An arginine stands beside a patch of largely nonpolar side chains on the strands of the target, a single-stranded DNA-binding protein from Pterygota (winged insects), possibly just one domain of it. The structures here are modeled rather than measured, so every effect on binding is a prediction.

Target: MFIFIAVNSVTLLGRVGADPQRRGNDDHPVVMFSLATHSNYKYDSGDWMQKTDWHRVVVFKPGLRDSVMSYLKKGQRTMVTGKITYGEITDQEGKQRGTTSIIADDVIFLQNQ

Starting 63-residue minibinder: DERKLSPQEMQNLVNHFRGMVRDMRENDPGATEADVQALKDDLVRKIEQVLGGEAEKFKAQFQ

This is the structural model for those sequences.
């Protein structure tokens, strides 16, 4: 039997979209927030476009959850390291819809600590 | 450009990563200096990806 090692590593530098929120319950606690990243693209016409991508960040680590809830606020510049994951949710029409999340290994507060 | 950090933001980043290195040395009894260097190299790679040319300022402050 052979063991294969894969790499799944995401690093984001951006700004928090809204104050973080506790989700789940005492048995399965989680903290979630959105992180915006900006990029600029130049069209063939010479015009520039700014694109904003929103990343759902999910925090399971106990100490990190508490730090995020205590210190992270909307608008703060933040670096997140972690991995990308995929799941599904059921929408209001009863259909499953795919989701993408970043499971945080670390959240680095760059401002206002 | 969002890739530029203020001096204070850079200091906060450097301090955070120095703390990570310190934690490995103090709290992982199996960690070797090779393991510490691998952590440092990984952190530098991450910074190069997100900061581009500004990563040189990080590297100058980060040991």
């Amino acid at each position: 039997m052979f063991i294969f090692i894969a790499v799944n590593s995401v690093t984001l530098l951006g700004r928090v979209g809204a104050d973080p929120q506790r989700r789940g319950n005492d048995d399965h606690p989680v903290v979630m927030f959105s992180l915006a990243t900006h990029s600029n693209y130049k069209y063939d016409s010479g015009d520039w476009m700014q694109k904003t991508d929103w990343h759902r960040v999910v925090v399971f680590k106990p100490g990190l959850r508490d730090s995020v809830m205590s210190y992270l606020k909307k608008g703060q510049r933040t670096m997140v390291t972690g991995k990308i994951t995929y799941g599904e949710i059921t929408d209001q029409e009863g259909k499953q819809r795919g989701t993408t999340s970043i499971i945080a290994d670390d959240v680095i507060f760059l401002q206002n600590q | 450009d969002e890739r530029k950090l203020s001096p204070q933001e850079m200091q906060n980043l450097v301090n955070h990563f120095r703390g990570m290195v310190r934690d490995m040395r103090e709290n992982d009894p199996g960690a070797t200096e090779a393991d510490v260097q691998a952590l440092k190299d990984d952190l530098v790679r991450k910074i190069e990806q997100v900061l581009g040319g500004e990563a040189e300022k990080f590297k100058a402050q980060f040991q």

Each mutant is made from the template, the best binder so far, and compared with it.

## Mutant 1

Would L5->G be expected to raise or lower binding? Lower it sharply, most likely. The binder's loop leucine only grazes target L13, R77 and L110, yet with glycine the model cannot place the binder reliably. Added flexibility may unsettle the loop.

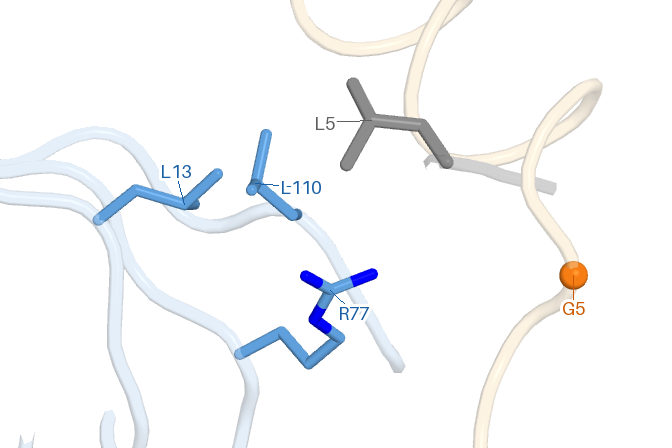
L5->G overlaid on the template pose near target L13, R77 and L110, with the old side chain gray, the new orange and target residues blue. Throughout, dashed lines are the polar contacts of just the one model drawn; the discussion ignores those that don't recur across predictions.

## Mutant 2

Is the binder predicted to be worse after L13->M? Yes, much worse. This helix 1 leucine nestles against target M79, I108 and L110, while methionine yields no dependable complex. Both are hydrophobic, so leucine's branched shape probably matters.

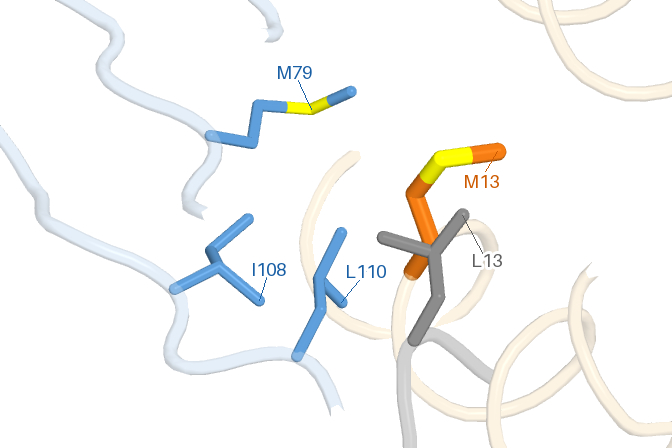
L13->M beside target M79, I108 and L110.

## Mutant 3

Does K46->M bring stronger predicted binding? No, it weakens greatly. On helix 2, the lysine hydrogen-bonds to target S9 and rests against T81. With methionine, docking becomes uncertain, suggesting that a long chain without a polar tip suits these hydroxyl-bearing neighbors poorly.

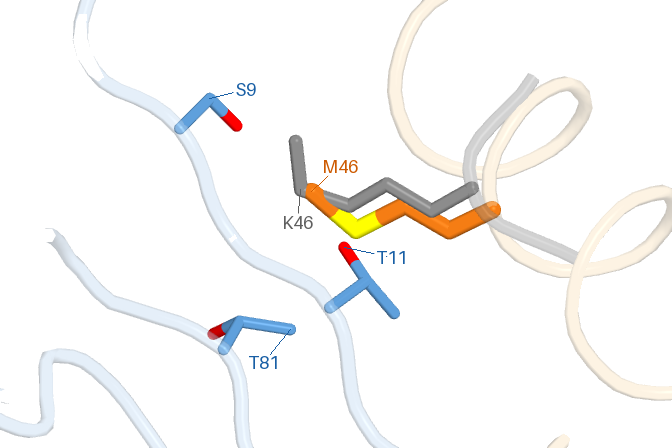
K46->M overlaid on the template pose near target S9, T11 and T81.

## Mutant 4

What does K4->D + L13->Y + H16->W do to predicted affinity? It cuts it steeply. In the template, K4's backbone bonds to target R77, binder L13 sits on the nonpolar patch, and H16 hydrogen-bonds to target D106 while touching I108. No credible pose remains. Two larger rings may crowd the interface, but no single mutation can be blamed.

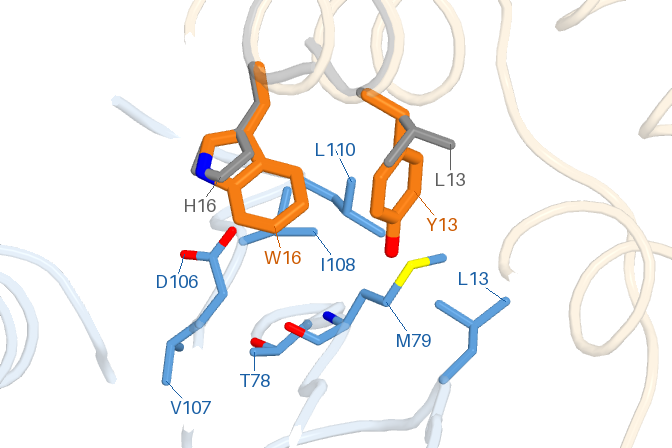
L13->Y and H16->W overlaid on the template pose near target L13, M79, D106, I108 and L110.

## Mutant 5

Would E26->K be expected to raise or lower binding? Raise it, most likely. Neither side chain at this helix 1 position keeps a contact with the target, so contacts do not explain the gain. This mutant becomes the template.

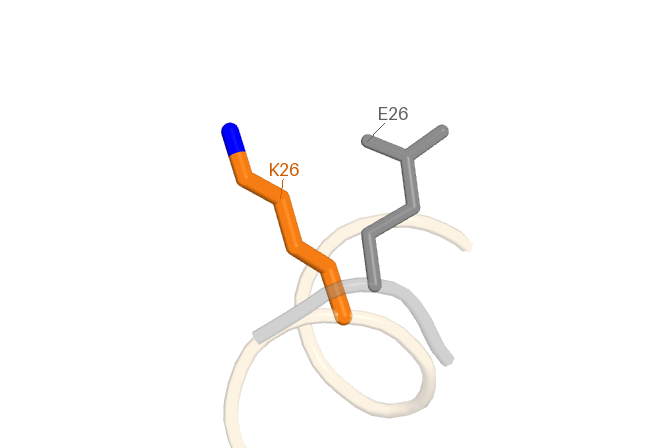
E26->K, with no target residue close enough to draw.

## Mutant 6

Does the model make the binder worse after L5->Y + E9->Y + H16->R? Yes, far worse. The mutations replace the loop leucine, the glutamate that pairs with target R77, and the histidine that bonds to target D106. The binder has no settled placement. Tyrosine cannot form E9's salt bridge, though any of the three changes could contribute.

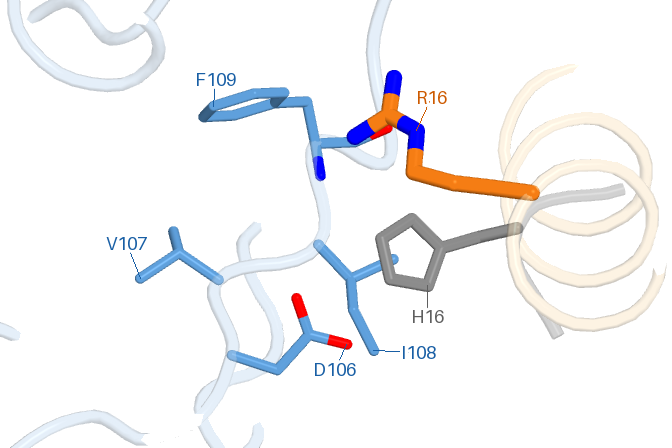
H16->R overlaid on the template pose near target D106, V107, I108 and F109.

## Mutant 7

Does A34->E + D35->S + K40->F strengthen modeled binding? Yes, it does. None of these helix 2 positions holds a target contact before or after, but the interface shifts. Binder Q49 gains a hydrogen bond to target T11, and L51 meets target L13. Binder E2, L13 and F17 lose touch with target H38, M79 and I108, respectively. The benefit appears indirect and belongs to the trio, which is carried forward.

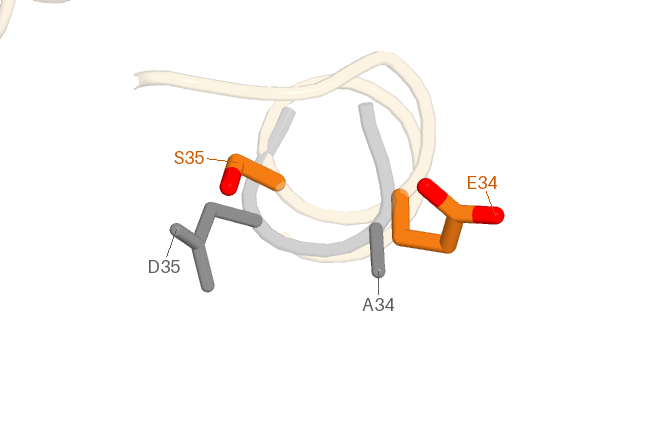
A34->E and D35->S, with the old binder overlaid on the new pose and no target residue close enough to draw.

## Mutant 8

What happens to computed affinity with E2->Q + E9->S + N12->M? It falls a long way. Position 2 keeps its backbone bond to target R77 but loses salt bridges to R15 and R77. Serine 9 bonds to the backbone of target Q111 but cannot form a salt bridge with R77. Methionine 12 touches target L110 and Q111, giving up asparagine's hydrogen bonds to the L110 backbone and N112. Binder L13 also leaves target L110. The combined loss of polar links is a plausible cause.

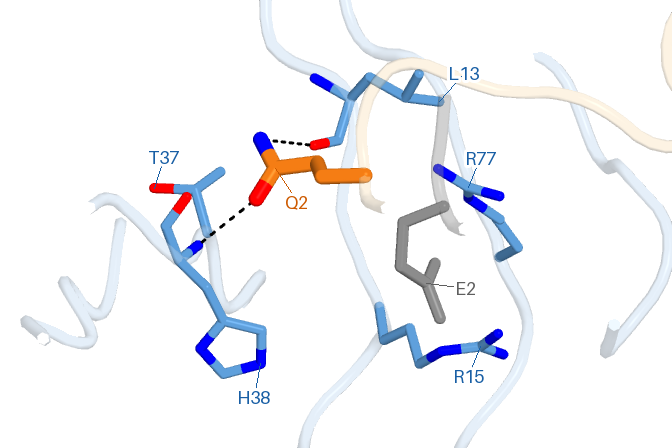
E2->Q beside target L13, R15, T37, H38 and R77.

## Mutant 9

Should L43->F raise or lower predicted binding? Raise it, most likely. On helix 2, leucine only brushes target M79 and I108, whereas phenylalanine lies against I108. Binder I47 and L51 gain contact with target M79, as L51 leaves target L13. The larger ring probably fills spare room over the nonpolar patch. F43 joins the template.

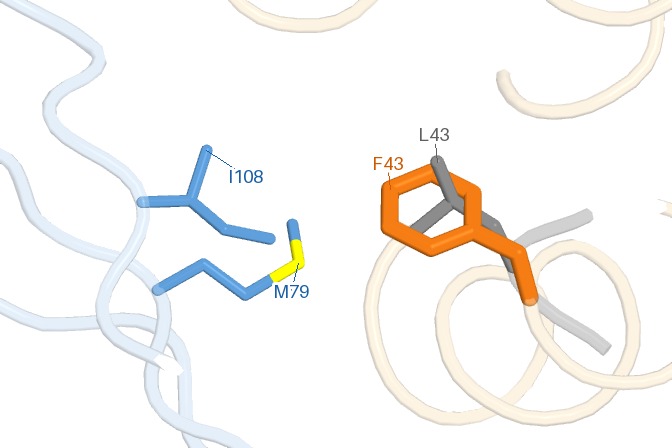
L43->F beside target M79 and I108.

## Mutant 10

Is a worse binder expected from E2->F + E9->Q + V50->Y? Yes, a much worse one. In the template, E2 touches target H38, E9 pairs with R77, and V50 fits against T11, L12, L13 and M79. The mutant cannot be docked with confidence. Lost charge at 9 and added bulk at 50 are both suspects.

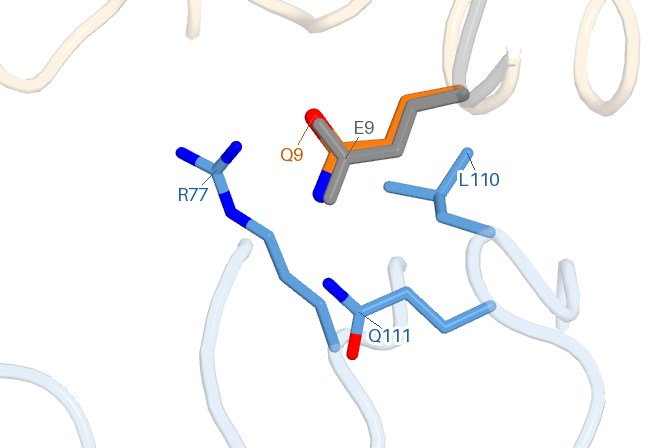
E9->Q overlaid on the template pose near target R77, L110 and Q111.

## Mutant 11

Does E2->Y bring stronger predicted binding? No, it roughly matches the template, which stays. Tyrosine loses the contact with target H38 but retains the backbone hydrogen bond to R77. That bond needs no particular side chain, which may explain the tolerance.

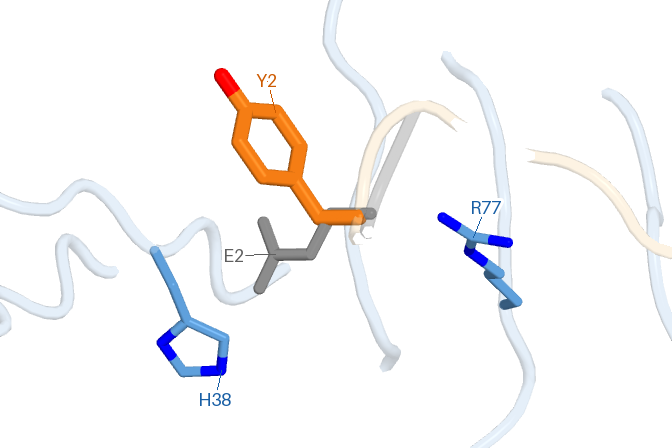
E2->Y beside target H38 and R77.

## Mutant 12

What does G30->D do to modeled affinity? It leaves it about the same. This binder loop position has no lasting target contact as glycine or aspartate, and the template is unchanged.

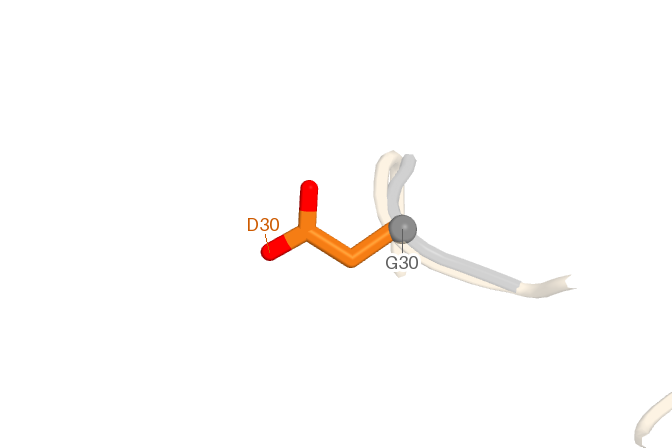
G30->D, with no target residue close enough to draw.

## Mutant 13

Would L5->V + L13->M + M20->Q be expected to help or hurt binding? Hurt it badly, most likely. In the template, L5 skims target R77 and L110, M20 skims D106, and binder L13 presses into the nonpolar patch. No trustworthy pose emerges. L13->M was very damaging alone in the starting binder and may suffice here.

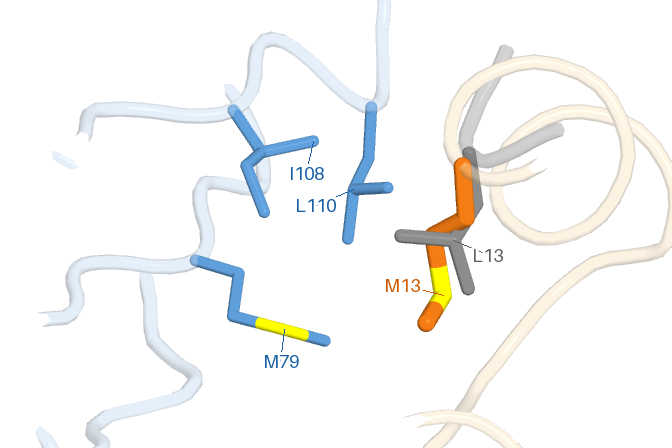
L13->M overlaid on the template pose near target M79, I108 and L110.

## Mutant 14

Is the binder predicted to be worse after H16->T + K46->S + V50->L? Yes, by a wide margin, and its placement becomes unreliable. The shorter threonine and serine may fall short of target D106 and T81, while leucine may crowd valine's spot by target T11 and M79. These effects cannot be separated.

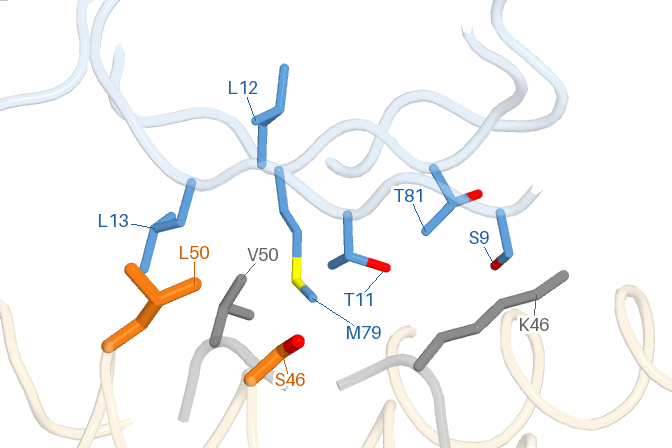
K46->S and V50->L beside target S9, T11, L12, L13, M79 and T81.

## Mutant 15

Does K46->H strengthen computed binding? No, it weakens it. Histidine keeps lysine's contact with target T81 and adds contact and a hydrogen bond with T11. However, binder L13 loses target I108, and I47 and L51 lose target M79, with L51 moving to target L13. The new bond seems to come at the expense of hydrophobic packing.

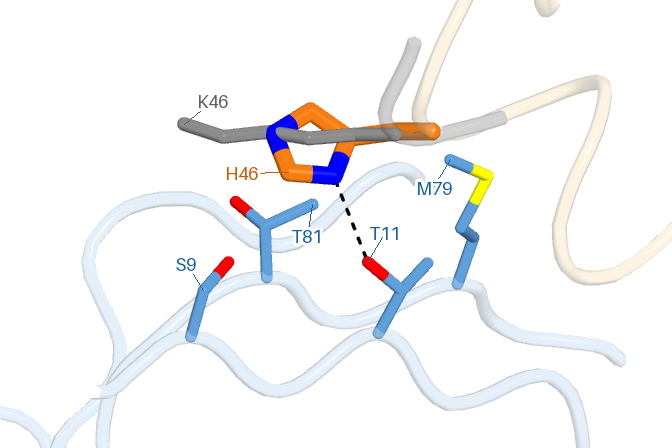
K46->H beside target S9, T11, M79 and T81.

## Mutant 16

What does V50->F do to predicted affinity? It reduces it greatly. Valine touches target T11, L12, L13 and M79, but phenylalanine keeps only T11. The ring is probably too big for this niche, consistent with the mutants carrying tyrosine or leucine here.

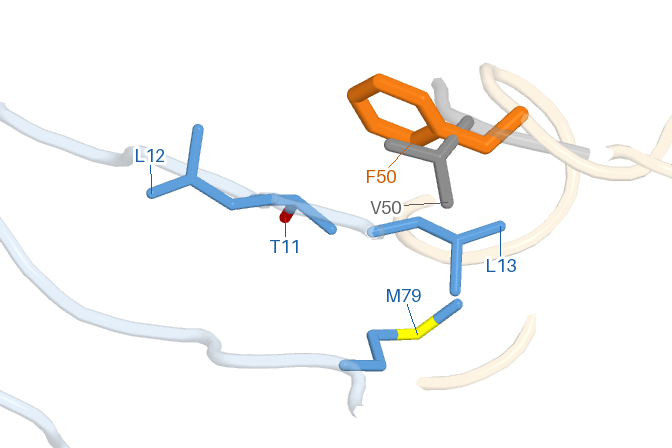
V50->F beside target T11, L12, L13 and M79.

## Mutant 17

Is K46->V expected to raise or lower binding? Lower it markedly. Lysine lies along target T81, whereas valine makes only glancing contact with T11, M79 and T81. Binder V50 also loses target L12. Taken together, the variants at 46 suggest a need for both reach and a polar end.

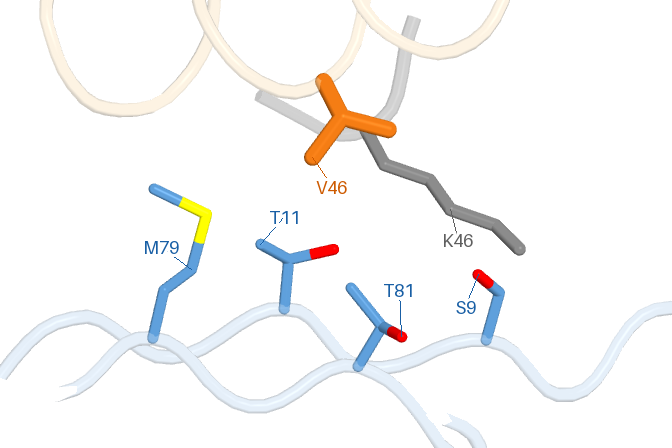
K46->V beside target S9, T11, M79 and T81.

## Mutant 18

Does E9->D make a worse binder in the model? Yes, far worse. Aspartate still touches target L110 and Q111 and bonds to the Q111 backbone, but the salt bridge to R77 disappears. Binder N12 and L13 both lose target L110, although L51 gains target L13. The charge is unchanged, so the shorter chain probably cannot span the gap to the arginine.

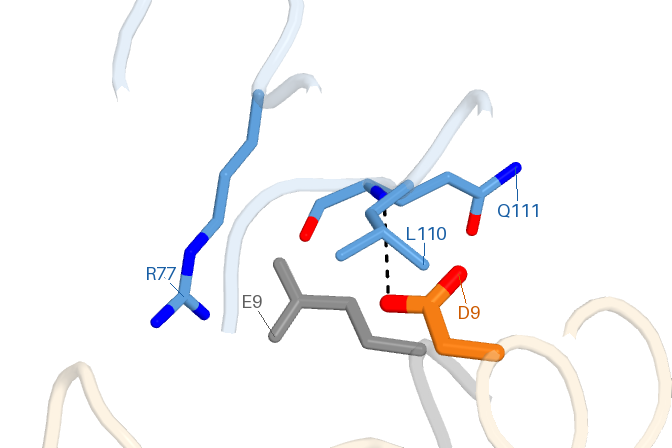
E9->D beside target R77, L110 and Q111.

## What the target wants

The best design is mutant 9, carrying E26->K + A34->E + D35->S + K40->F + L43->F. It is predicted to bind far better than the start, with a confidently modeled interface.

Final binder: DERKLSPQEMQNLVNHFRGMVRDMRKNDPGATEESVQALFDDFVRKIEQVLGGEAEKFKAQFQ

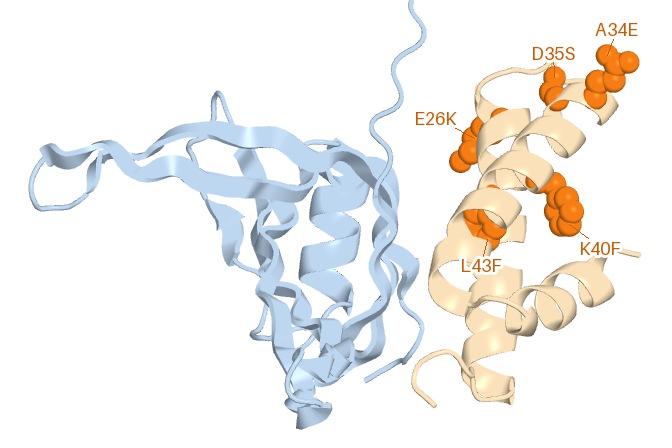
The final complex, with the target pale blue, the binder pale orange and side chains that differ from the start as orange spheres.

The predictions favor well-fitted hydrophobic side chains over target M79, I108 and L110: leucine at binder position 13, phenylalanine at 43 and a small valine at 50, supported by I47 and L51. Around these, they favor glutamate at 9 to reach target R77, lysine at 46 against target T81, and leucine in the loop at 5. Binder N12 and H16 hydrogen-bond to the target's L110 backbone and D106, though neither was changed alone. Positions 2 and 4 bond to target R77 through their backbones.

The models argue against glycine at 5, shortening E9, methionine at 13, replacing K46 and adding bulk at 50. Tyrosine at 2 and aspartate at 30 appear tolerated, and changes away from the interface can improve predicted binding without touching the target.